A phenylalanine on a β-strand of the bacterial acyl-coenzyme A thioesterase PaaI marks the site considered here, a largely nonpolar surface with a pair of arginines beside it. The binder is a nanobody, numbered sequentially along its chain rather than by an antibody convention. All structures and binding effects are computed, not measured, and may be mistaken.

Target sequence: MKDPFMAHLGFAVLHLAPGEAVVAGEVGEAHLNLHGTAHGGFLYALADSAFALASNSRGPAVALSCRMDYFRPLALGARVEARAKEVNLSRRTATYEVEVVAEGKKVALFIGTVFRLGGEAA

Starting nanobody: EVQLVESGGGLVQTGGSLRLSCTASGSISSLFYTGWYRQVPGTQYELVAGIVNEWLIYYEDSVKGRFTISRDNAKNTLYLQMNSLKPEDTGMYYCAGVRLPDLEDSWGQGTQVTVSS

That phenylalanine is the target's Phe115. Val62, Leu64 and Thr93 also lie in its strands, while Pro60, Arg91, Arg92, Leu117 and Gly118 lie in loops. The nanobody meets this surface with all three CDR loops and with framework residues such as Tyr37 and Leu47. Every substitution is made in the nanobody, and each variant is compared with the current lead, initially the starting design.

The first variant has leucine in place of Tyr33 (CDR1), phenylalanine in place of Leu56 (CDR2), and, in CDR3, leucine in place of Val98 and asparagine in place of Asp105. Tyr33 and Val98 rest against the target's Arg92 and Phe115, with Tyr33 also reaching Leu117. Leu56 touches target Val62, and Asp105 forms salt bridges with Arg91 and Arg92. The combination is predicted to be strongly deleterious. No reliable binding pose emerges; losing the aromatic ring or the negative charge could be responsible.

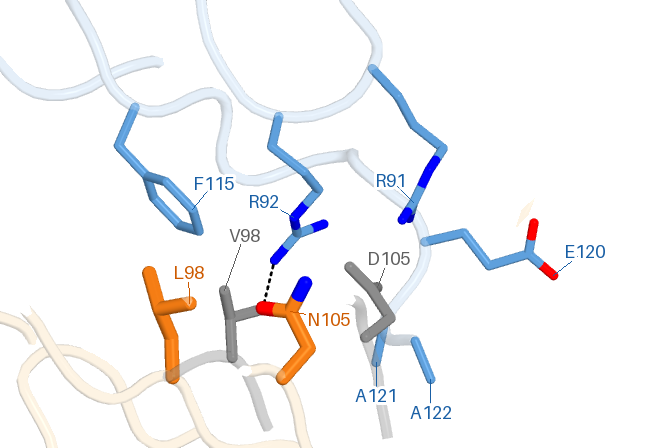
Asparagine in place of Asp105 and leucine in place of Val98 near target Arg91, Arg92 and Phe115, with old side chains gray, new ones orange and target residues blue. Each close-up shows one of several predicted models, with close polar atoms joined by dashes; a bond that most other predictions lack is treated as absent in the text.

The second variant puts tyrosine in place of Phe32 (CDR1), glutamate in place of Leu56, and isoleucine in place of both Tyr58 (CDR2) and Val98. Phe32 lies against the target's Leu64 and Phe115, and Tyr58 against Pro60 and Leu117; the other two sit as described above. Predicted affinity decreases. Tyr32 keeps Phe115 but loses Leu64, Ile58 trades Pro60 for Val62, and Glu56 and Ile98 retain the old partners. The nanobody's Tyr37 also loses its hydrogen bond to target Arg92, so the cost may be spread over several places.

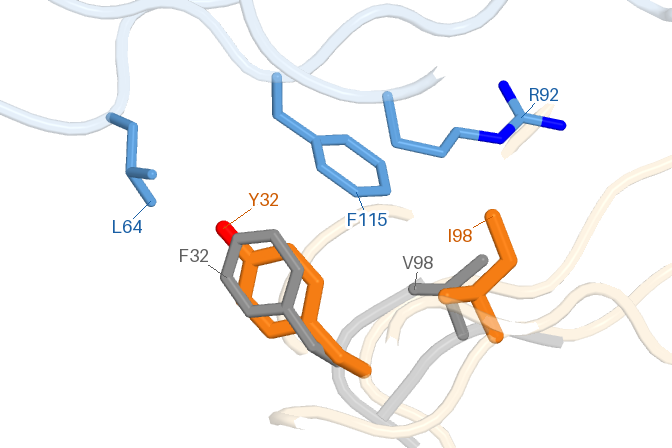
Isoleucine in place of Val98 and tyrosine in place of Phe32, with target Leu64, Arg92 and Phe115.

Next come tyrosine in place of Phe32, isoleucine in place of Tyr33, lysine in place of Tyr58 and proline in place of Asp105. The original rings cover the target's Pro60, Leu64, Phe115 and Leu117, and the aspartate pairs with its arginines. The predicted effect is strongly negative, and the nanobody cannot be placed with confidence. Nonpolar packing and charge pairing are probably disturbed together.

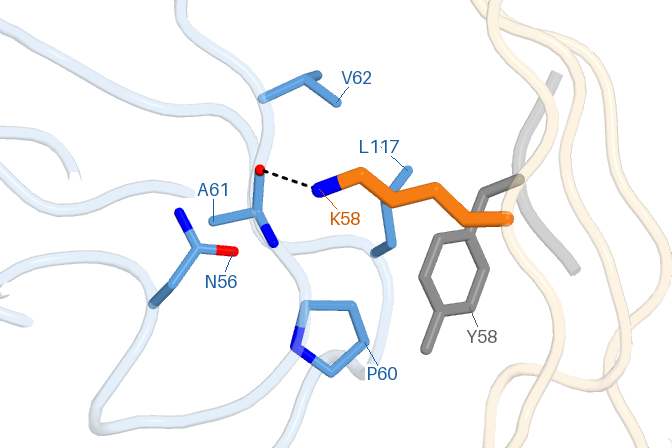
Lysine in place of Tyr58, with target Pro60, Val62 and Leu117.

The fourth variant has valine in place of Trp55, a CDR2 residue with no lasting target contact, and glutamate in place of the salt-bridging Asp105. This pair is predicted to be beneficial and becomes the current lead. Glu105 still bridges the target's Arg91 and Arg92, now leaning on Arg92 rather than Arg91, while framework Leu47 shifts from target Pro60 to Gly118. The longer acid may reach the arginines more comfortably, but an indirect effect of removing the tryptophan is also possible.

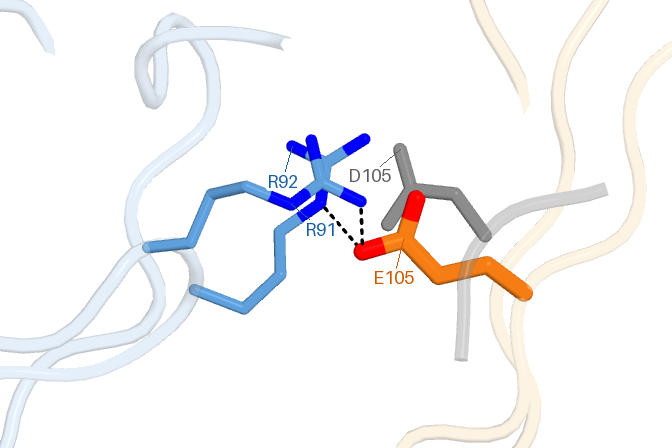
Glutamate in place of Asp105, with target Arg91 and Arg92.

Now consider a single substitution, leucine in place of Phe32, whose ring touches the target's Leu64 and Phe115. Predicted affinity decreases sharply. Leucine reaches the same partners, but elsewhere the nanobody's Leu47, Val52 and Leu103 lose target Gly118, Leu117 and Phe115, respectively. A large, flat side chain here may help seat the whole binder.

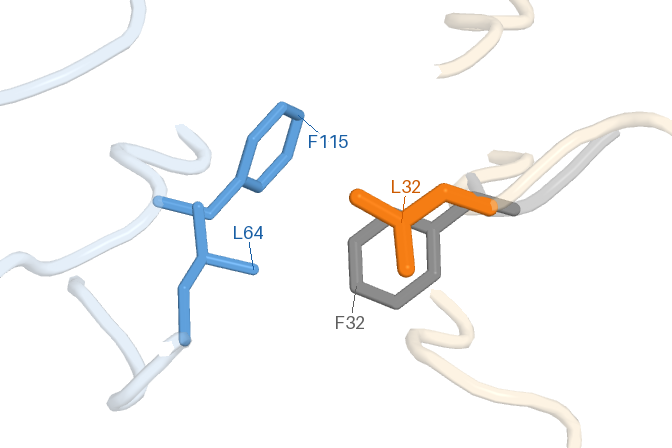
Leucine in place of Phe32, with target Leu64 and Phe115.

The sixth variant combines leucine in place of Tyr33, phenylalanine in place of both Val52 (CDR2) and Tyr58, and valine in place of Leu103 (CDR3). The first three surround the target's Leu117, Tyr33 also touches Phe115, and Leu103 meets Thr93 and Phe115. These changes are expected to hurt greatly. No dependable pose results although every new side chain is nonpolar, which suggests that shape matters as well as hydrophobicity.

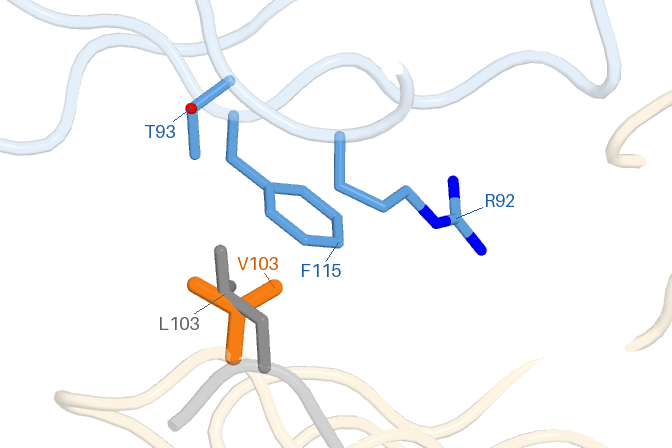
Valine in place of Leu103, with target Arg92, Thr93 and Phe115.

The seventh has leucine in place of Tyr58, which covers target Pro60 and Leu117, and tyrosine in place of Glu105, the partner of the arginines. It is predicted to be very harmful, and its binding geometry is uncertain. Neutral tyrosine cannot form salt bridges, a likely cost, although Leu58 may contribute.

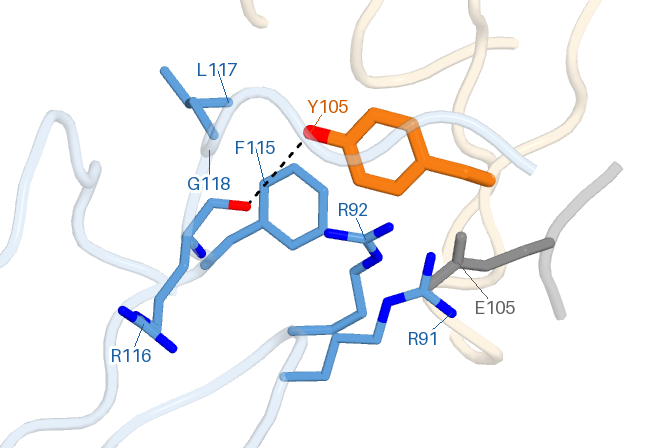
Tyrosine in place of Glu105, with target Arg91, Arg92, Phe115 and Leu117.

The eighth variant carries aspartate in place of Val55, lysine in place of Arg99, serine in place of Pro101 and aspartate in place of Glu105. Of the old residues, only Glu105 consistently engages the target, at its arginines. The set is predicted to be neutral, so the current lead stays. Asp105 preserves the salt bridges, and the nanobody's Leu100 gains contact with target Leu64. Either acid seems workable at 105, which cautions against crediting glutamate alone for the earlier gain.

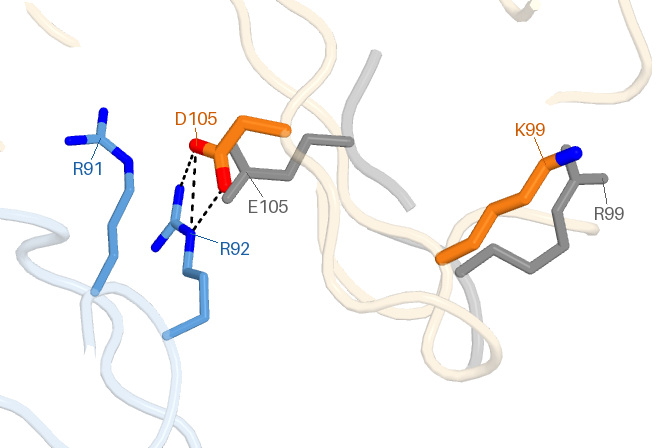
Aspartate in place of Glu105 and lysine in place of Arg99, with target Arg91 and Arg92.

The ninth puts glutamate in place of Tyr33 and glycine in place of Tyr58. Both tyrosines touch the target's Leu117, with Tyr33 also on Phe115 and Tyr58 on Pro60. The predicted effect is large and negative, with no well-defined complex. Presumably neither a carboxylate nor a bare backbone can cover this nonpolar surface as a ring does.

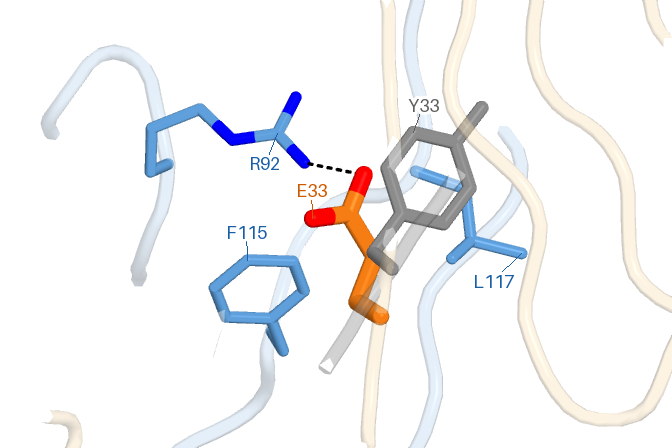
Glutamate in place of Tyr33, with target Arg92, Phe115 and Leu117.

The tenth variant has only lysine in place of Tyr33, over the target's Phe115 and Leu117. It is predicted to be severely deleterious and yields no trustworthy pose. A change at this position alone therefore suffices. Lost ring packing is the likely cause, perhaps compounded by a positive charge near target Arg92.

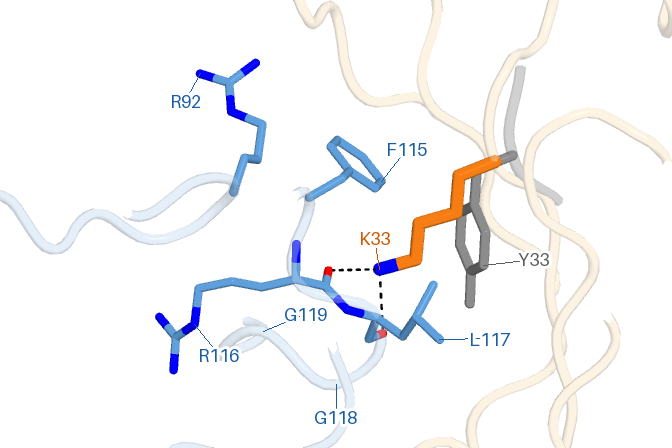
Lysine in place of Tyr33, with target Arg92, Phe115 and Leu117.

Next, glycine in place of Tyr33 accompanies aspartate in place of Glu105, involving the same nonpolar patch and the target's arginine pair. Predicted affinity decreases steeply, and no contacts can be assigned reliably. Because aspartate forms the salt bridges in earlier designs, suspicion falls on the missing ring.

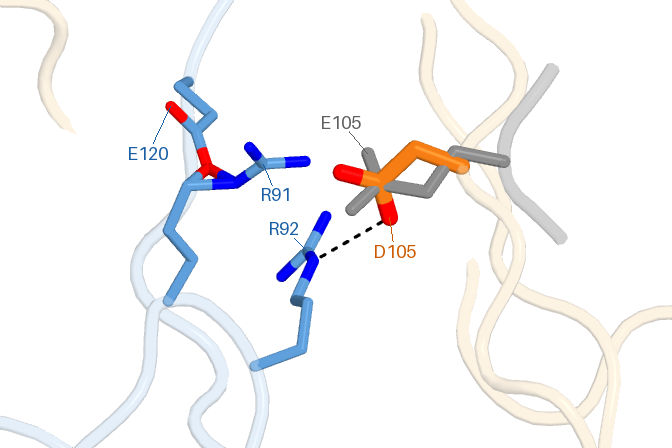
Aspartate in place of Glu105, with target Arg91, Arg92 and Glu120.

The twelfth variant has tryptophan in place of Phe32, which sits against the target's Leu64 and Phe115. The substitution is expected to help, and it joins Val55 and Glu105 in the current lead. Trp32 keeps these partners and extends to Val62, while the nanobody's Leu103 gains target Leu64. The broader indole probably covers more of the strand surface, consistent with the predicted order of tryptophan, then phenylalanine, then leucine.

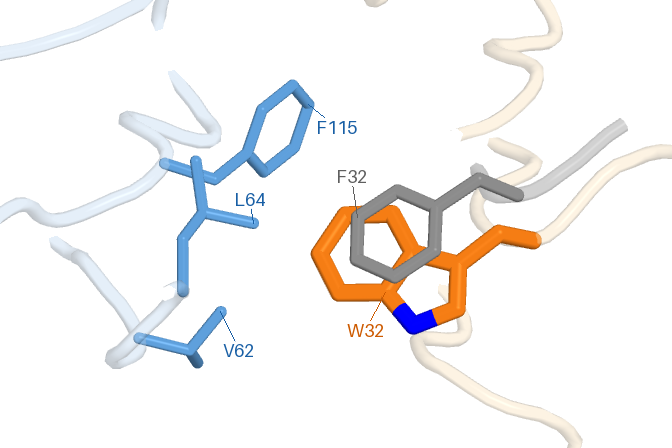
Tryptophan in place of Phe32, with target Val62, Leu64 and Phe115.

The thirteenth brings asparagine in place of Tyr33 and tyrosine in place of Leu103. Both old residues touch the target's Phe115, with Tyr33 also on Leu117 and Leu103 on Leu64. This pair is predicted to be highly harmful, leaving the pose unresolved. Small, polar asparagine is probably a poor stand-in for the ring, though crowding by Tyr103 cannot be excluded.

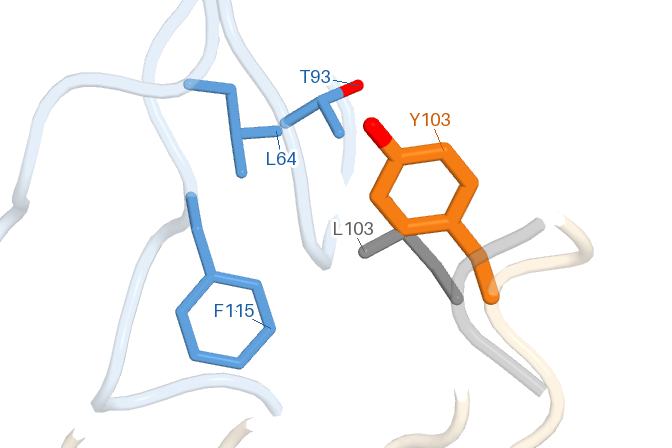
Tyrosine in place of Leu103, with the variant overlaid on the earlier design's pose beside target Leu64, Thr93 and Phe115.

The fourteenth variant has phenylalanine in place of Tyr33, leucine in place of Val52, methionine in place of Leu56 and glutamine in place of Leu103. On the target, Tyr33 touches Phe115 and Leu117, Val52 touches Leu117, Leu56 meets Val62, and Leu103 meets Leu64 and Phe115. The predicted effect is negative. Phe33 and Leu52 contact Phe115 but not Leu117, and Met56 has no steady partner. Gln103 hydrogen-bonds to target Thr93 and the Arg92 backbone, while the nanobody's Trp32 loses Val62 and its Tyr58 loses Pro60. The new hydrogen bonds apparently do not repay the lost nonpolar packing.

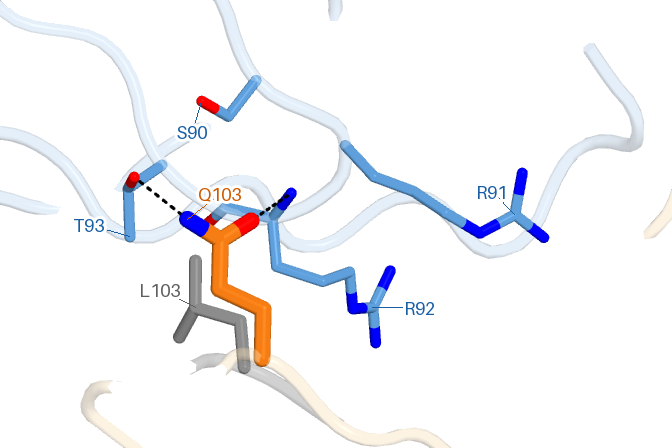
Glutamine in place of Leu103, with the old binder overlaid on the new pose beside target Arg91, Arg92 and Thr93.

The fifteenth has just phenylalanine in place of Tyr58, next to the target's Pro60 and Leu117. It is predicted to be harmless but no improvement, and the current lead keeps tyrosine. Phe58 retains these contacts and adds target Val62, suggesting that the hydroxyl is dispensable.

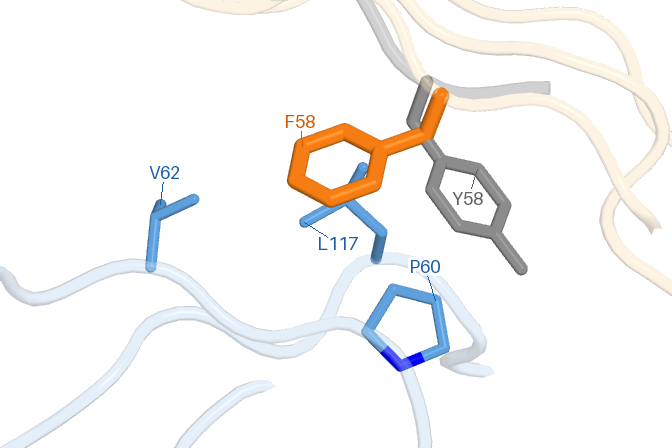
Phenylalanine in place of Tyr58, with target Pro60, Val62 and Leu117.

The sixteenth variant combines phenylalanine in place of Tyr33, aspartate in place of Glu54 (CDR2), and, in CDR3, arginine in place of Leu100 and glutamate in place of Pro101. Tyr33 lies on the target's Phe115 and Leu117, Leu100 only grazes Leu64, and the other two make no persistent contact. Predicted affinity increases, and all four substitutions are kept. Phe33 holds the tyrosine's partners, while Arg100 lies against target Leu64 and hydrogen-bonds to its backbone. Asp54 and Glu101 have no steady partners. The arginine's new bond is a plausible source of the gain, but no variant isolates it.

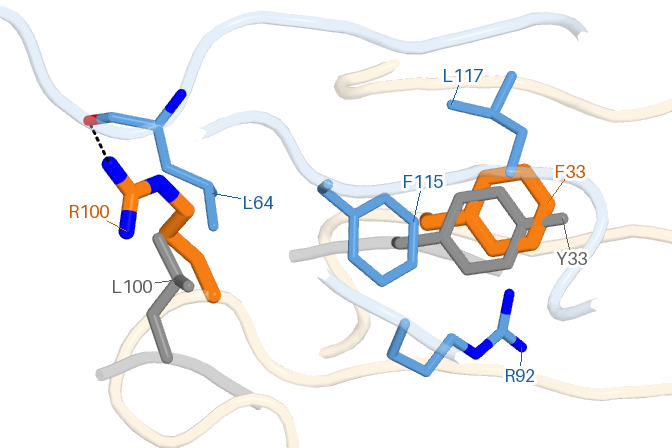
Phenylalanine in place of Tyr33 and arginine in place of Leu100, with target Leu64, Arg92, Phe115 and Leu117.

This variant is the best overall and is predicted to be far better than the starting nanobody. It carries Trp32, Phe33, Asp54, Val55, Arg100, Glu101 and Glu105.

Final nanobody: EVQLVESGGGLVQTGGSLRLSCTASGSISSLWFTGWYRQVPGTQYELVAGIVNDVLIYYEDSVKGRFTISRDNAKNTLYLQMNSLKPEDTGMYYCAGVRREDLEESWGQGTQVTVSS

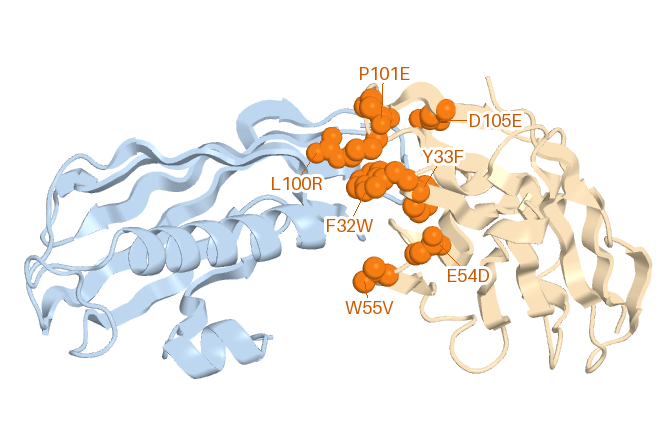
The whole final complex, with the target pale blue, the binder pale orange and side chains that differ from the start as orange spheres.

The predictions favor a binder that lays aromatic rings across the target's Val62, Leu64, Phe115 and Leu117. Tryptophan is the best residue tried at binder position 32, and leucine is one to avoid. Position 33 appears to need tyrosine or phenylalanine, since every variant without a ring there is predicted to be much worse. Either of those rings also serves at position 58, beside target Pro60.

At the target's Arg91 and Arg92, the predictions favor glutamate or aspartate at binder position 105, though the acid is only ever removed alongside other substitutions. The best design also retains framework Tyr37, which hydrogen-bonds to target Arg92 and the Leu117 backbone, and the aliphatic residues Leu47, Val52, Val98 and Leu103. Arginine at binder position 100 is promising, and positions 54, 55, 99 and 101 appear to accept change. Charged, small or polar residues in place of the interface rings are disfavored, as is giving up nonpolar coverage in exchange for hydrogen bonds.